The target is a nucleotidyltransferase family protein from Negativicoccus succinicivorans.

Target sequence: MRTLSLSEIKERIIPVCEKYDIPEVYIFGSYADGTARPDSDVDLIIDSTNVQGYLHLIKIKNSMEEQLGKKVDIVTLNALRENANKIFSQEVSKLAKPIFKKEEDRAGKAFGDERVSARGHIPK

Starting minibinder sequence: NLTKAVVMFLLKILFIVSEIGLDDEEFEAAEKMLESFIKNEKFSKKIKEMFSSTLKYVKKKRKKKQQ

The predicted pose of the binder on its target:
Amino acid sequence: MRTLSLSEIKERIIPVCEKYDIPEVYIFGSYADGTARPDSDVDLIIDSTNVQGYLHLIKIKNSMEEQLGKKVDIVTLNALRENANKIFSQEVSKLAKPIFKKEEDRAGKAFGDERVSARGHIPK
Amino acid sequence: NLTKAVVMFLLKILFIVSEIGLDDEEFEAAEKMLESFIKNEKFSKKIKEMFSSTLKYVKKKRKKKQQ
Repeated sequence: MRTLSLSEIKERIIPVCEKYDIPEVYIFGSYADGTARPDSDVDLIIDSTNVQGYLHLIKIKNSMEEQLGKKVDIVTLNALRENANKIFSQEVSKLAKPIFKKEEDRAGKAFGDERVSARGHIPK
Repeated sequence: NLTKAVVMFLLKILFIVSEIGLDDEEFEAAEKMLESFIKNEKFSKKIKEMFSSTLKYVKKKRKKKQQ
């Protein structure tokens, strides 16, 4: 019955993100703007690239709720993309904060561009 | 502030439509509500465009459910 900090939310969702291979999560709503109360929902946007249908998404939502002890509302990046409104996407990006990114992918791209110093190109 | 409130509201609509699902009466109510907001001249053009794109999304999901 307490508000969570953003770092607590991050730490608790990591196992779910690993289990379901979720590349990226953003937080929005009262937790993102600092107005959360003990009964506030945790509002998340997830990269649903690896989500395999509606039942899979329900399992993710339930797992997030179990780890956080809070009601969780999930919007997928696919739903935002299907909305196809640039203004809406821009405003969402102002409200949402990144809270999880798959470190392996990010670390690989930040370091592991092959020989960036060599020519700044990636051989394909 | 009004833009933020609208964005938050529309994110909740996207959540409900995409993840919880609606029955036909609920779809119709959501569509009617969005249609009335689009006609409301107190909203800016930018806000009305966000309502319009969300209405299109809701209609698309309603059709997909009927398949």

All structures and binding effects here are computed, and confirming them would take experiments.

Q: What does L10F do in the binder's first helix?

A: Predicted binding is weaker than the parent's. Leucine rests against target F88, whereas the phenylalanine variant cannot be placed reliably on the target. The larger, stiffer ring may not fit there. The starting design remains the parent.

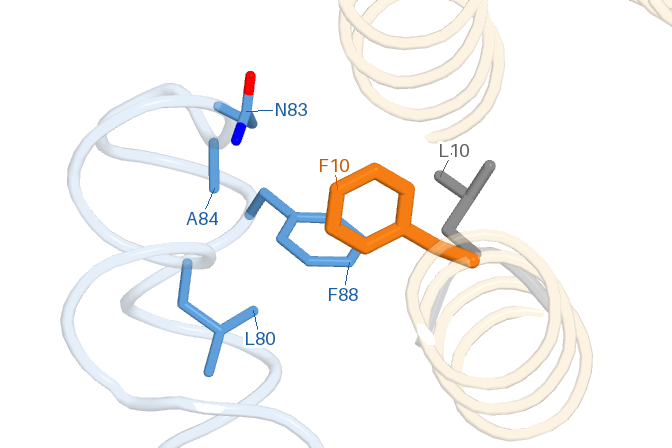
L10F near target L80, N83, A84 and F88, with the old side chain gray, the new one orange and target residues blue. In every panel, a dashed line is a polar contact in that particular model; the text goes by what most predictions agree on, which may be fewer bonds.

Q: How does L14I fare, one turn along that helix?

A: Predicted affinity is about the same, so the parent stays. Isoleucine keeps leucine's contact with target F88 but trades target L80 for N83, apparently an even exchange.

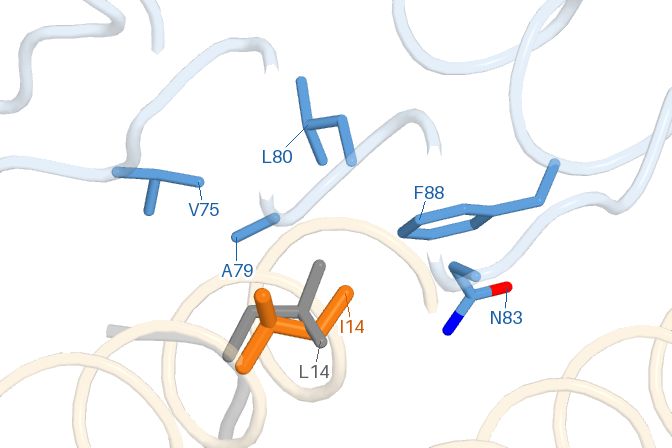
L14I among target V75, A79, L80, N83 and F88.

Q: What about K60S, in the binder's third helix?

A: Predicted binding is essentially unchanged, and the swap is set aside. Neither lysine nor serine makes a lasting contact with the target, which probably explains the tie.

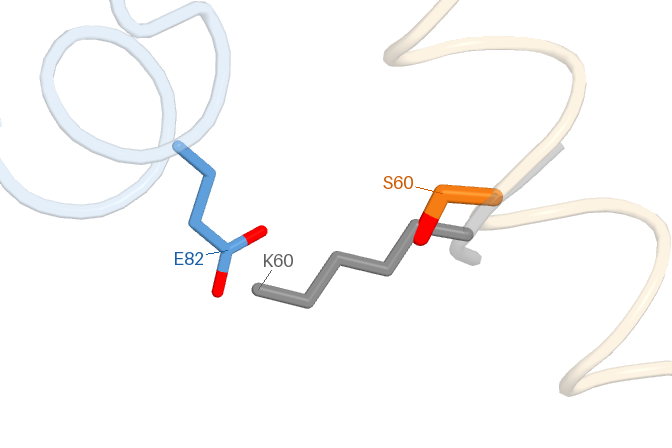
K60S shown with target E82.

Q: What happens with S53I, also in the third helix?

A: It comes out behind in the prediction. Serine hydrogen-bonds to target N83 and lies against N85, while the variant has no dependable binding arrangement. Isoleucine adds bulk and lacks a hydroxyl, likely a poor match for these polar neighbours.

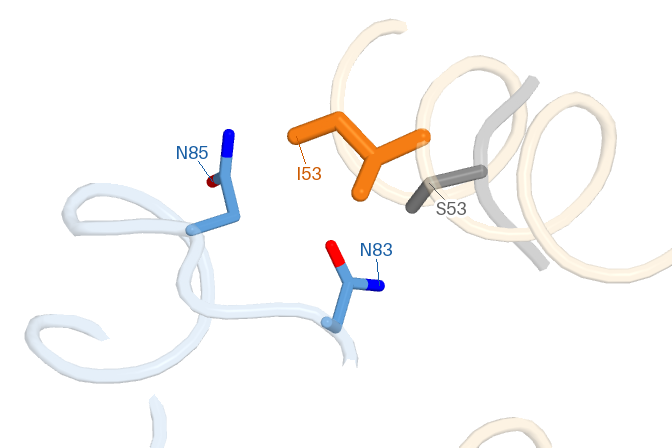
S53I beside target N83 and N85.

Q: Back on the first helix, what is the effect of K12S?

A: Predicted affinity is lower. The parent's lysine forms salt bridges with target D43 and D73, and with serine the binder's placement becomes uncertain. This acidic patch seems to call for a long, positively charged side chain.

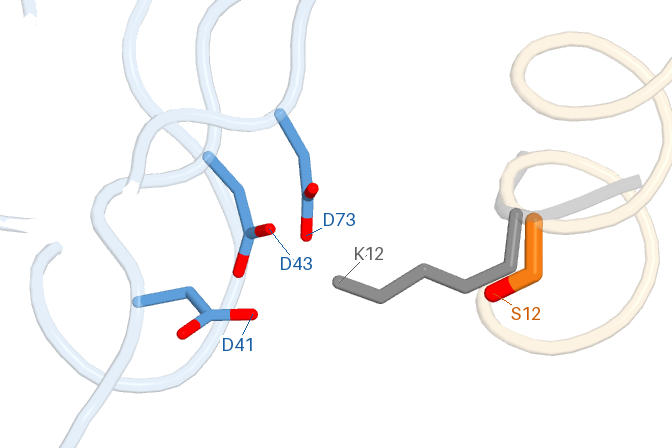
K12S with target D41, D43 and D73.

Q: How does the first helix respond to V7Y?

A: Predicted binding is much weaker. Valine nestles among target F88, E91, V92 and L95, and no convincing complex emerges with tyrosine. A large ring with a polar tip probably overfills this mostly hydrophobic pocket.

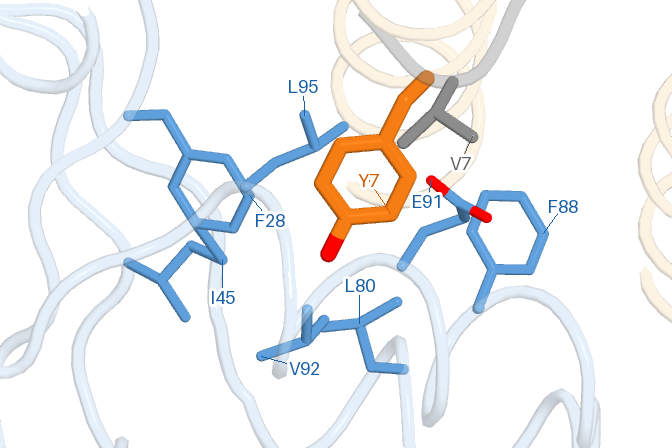
V7Y amid target residues including F88, E91, V92 and L95.

Q: What does K12R do at the acidic patch?

A: It finishes about level in the prediction, and lysine stays. Arginine holds the salt bridge to target D73 but drops the one to D43. Set beside the serine result, this suggests that positive charge matters more than the exact partners.

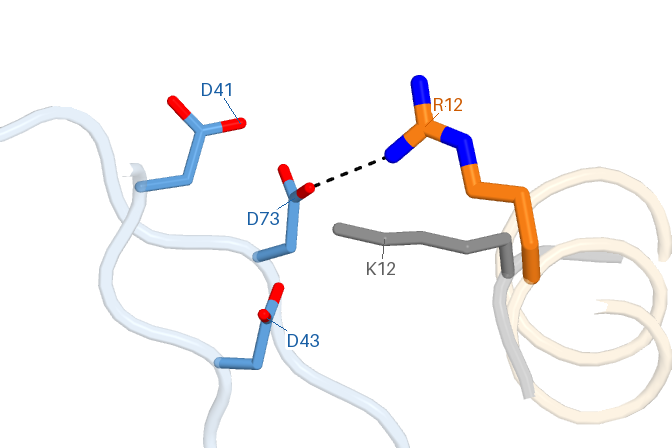
K12R with target D41, D43 and D73.

Q: And F15W, further along the first helix?

A: Predicted affinity hardly moves, leaving the parent in place. Phenylalanine lies against target K61, D73 and I74, and tryptophan retains only D73 and I74. Extra ring surface appears to offer nothing at this partly charged site.

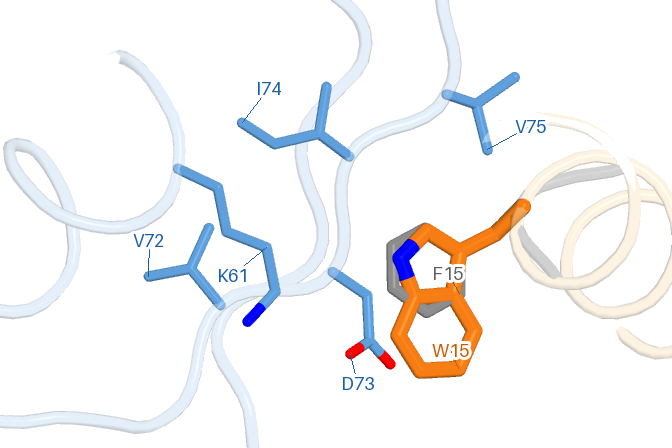
F15W near target K61, V72, D73, I74 and V75.

Q: What follows when L10D puts a charge on the first helix?

A: The variant falls far behind in the prediction. Leucine covers part of target F88, but with aspartate the binder finds no well-defined position. Burying a carboxylate against a nonpolar ring is costly, a plausible reason for the drop.

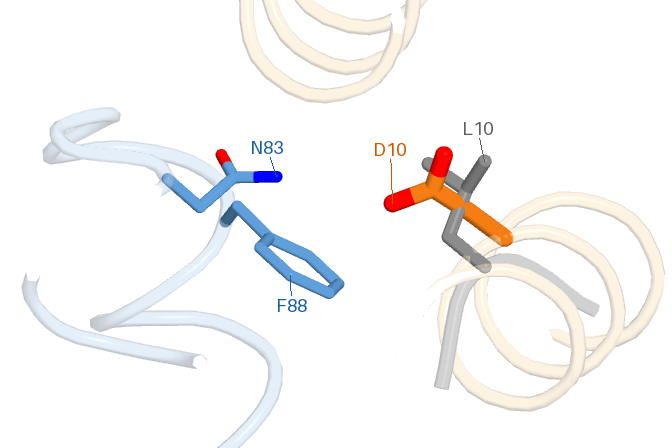
L10D laid onto the parent's pose, with target N83 and F88.

Q: How does N40S, in a binder loop, compare with the parent?

A: There is no appreciable change in predicted binding, and the swap is not kept. Neither asparagine nor serine touches the target consistently, so there is presumably little to gain or lose.

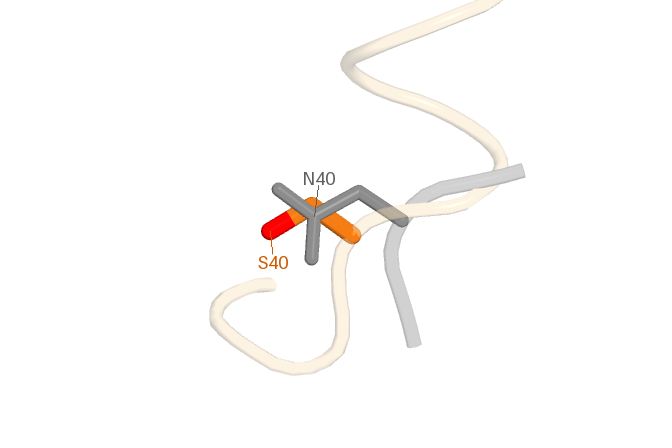
N40S, with no target residue close enough to draw.

Q: What about a smaller side chain, with L10A?

A: Predicted binding is reduced, and the modelled complex is unreliable. Alanine is probably too short to replace leucine against target F88. With phenylalanine and aspartate also behind, the position seems sensitive to both size and chemistry.

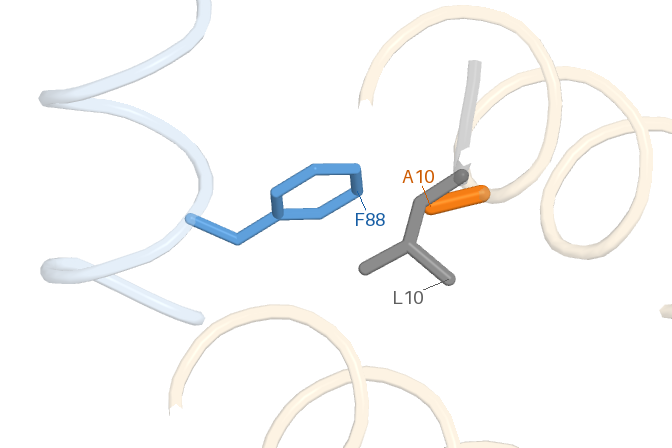
L10A beside target F88.

Q: What does K4R do near the start of the first helix?

A: Predicted affinity is similar, so the parent keeps lysine. Both side chains form a salt bridge with target D33, although arginine gives up the contact with target L95. The charge pair may be the more important interaction.

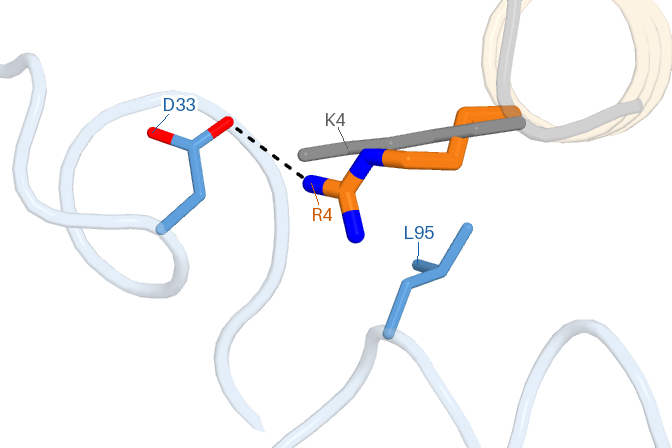
K4R with target D33 and L95.

Q: How does L14M fare?

A: It comes out ahead in the prediction and becomes the parent. Methionine preserves leucine's contacts with target L80 and F88 and also reaches A79 and N83. Its longer, flexible chain seems able to span a surface that leucine and isoleucine each cover only in part.

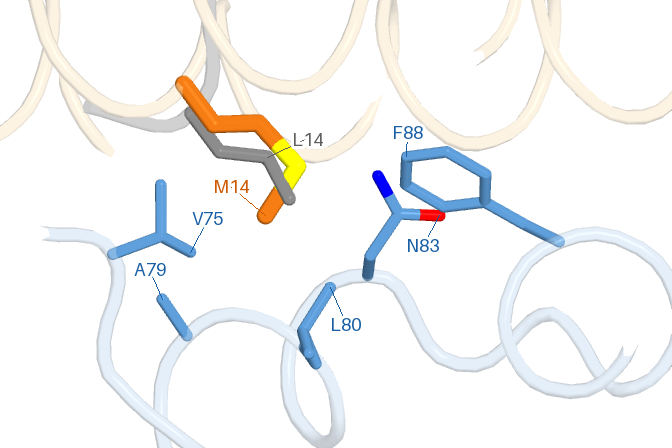
L14M among target V75, A79, L80, N83 and F88.

Q: With M14 now in the binder, what does L10F do?

A: Predicted affinity is far lower than the new parent's. Leucine still sits against target F88, and phenylalanine again leaves the binding geometry unresolved. The nearby methionine does not appear to make room for a ring.

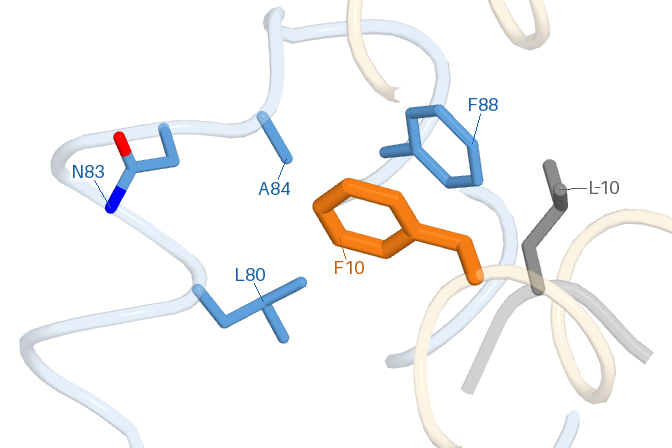
L10F in the M14 binder, near target L80, N83, A84 and F88.

Q: What happens when F15H brings in a polar ring?

A: Predicted binding is stronger, and H15 joins M14 in the parent. Like phenylalanine, histidine lies against target K61 and D73, but it also hydrogen-bonds to D73 and to the backbone of target I74, a residue phenylalanine merely leans on. Its ring nitrogens likely satisfy polar groups that phenylalanine and tryptophan leave unpaired.

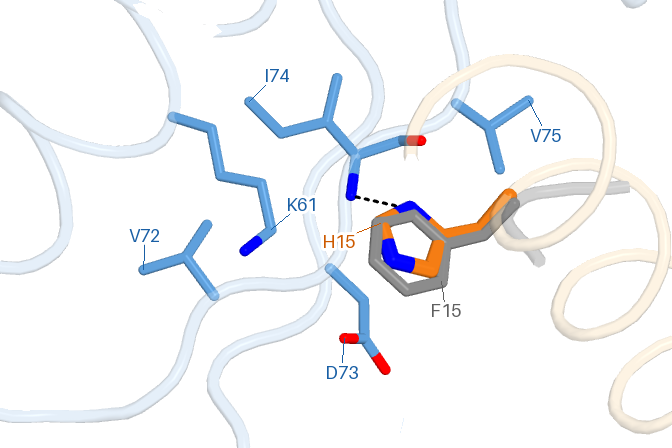
F15H near target K61, V72, D73, I74 and V75.

Q: What is the effect of E19Q, in the loop after the first helix?

A: Predicted binding is improved, and the swap is carried forward. Glutamate rests against target L57, whereas glutamine only grazes target K61. Elsewhere, binder M50 loses touch with target I87. These contacts do not explain the gain, though removing a charge near a hydrophobic surface might help.

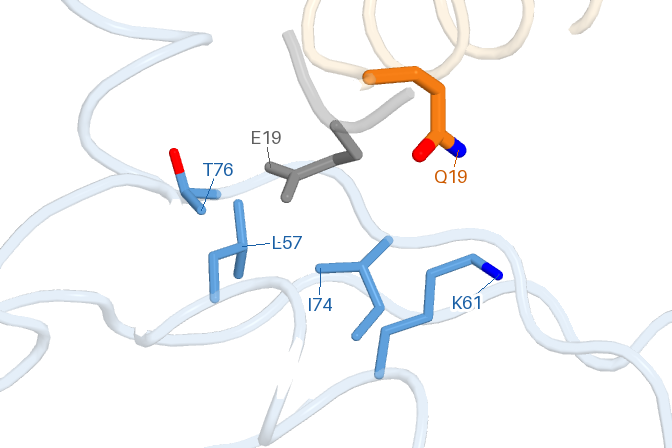
E19Q with target L57, K61, I74 and T76.

The best design overall combines L14M, F15H and E19Q. It comes out far ahead of the start in the prediction, and its interface is modelled with confidence.

Final minibinder sequence: NLTKAVVMFLLKIMHIVSQIGLDDEEFEAAEKMLESFIKNEKFSKKIKEMFSSTLKYVKKKRKKKQQ

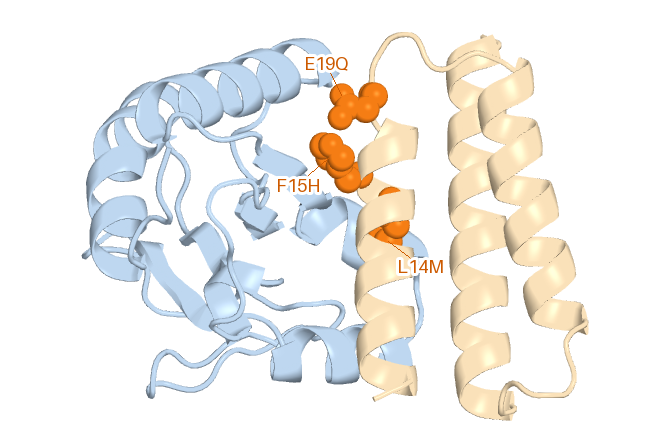
The whole final complex, with the target pale blue, the binder pale orange and the side chains from L14M, F15H and E19Q as orange spheres.

For this target, the predictions favor a closely fitted hydrophobic face on the binder's first helix, where V7, L10, L11 and M14 gather around target F88. Position 7 appears to need a compact side chain, position 10 a medium aliphatic one, and position 14 does best with methionine's flexible reach. Beside that face, they favor positive charge at position 12 for target D73 and a hydrogen-bonding histidine at 15. Lysine or arginine at 4 pairs with target D33, and neutral glutamine is preferred to glutamate at 19.

The third helix supplies another contact surface in the final model. Binder S53 and T54 hydrogen-bond to target N83, binder M50 meets target F88, and binder Y57 and K61 engage target E82. Of these positions only 53 is varied, and there the small, polar serine is preferred.

The predictions argue against aromatic bulk at binder positions 7 and 10, a tiny or acidic residue at 10, loss of the positive charge at 12, and a branched hydrophobic side chain at 53.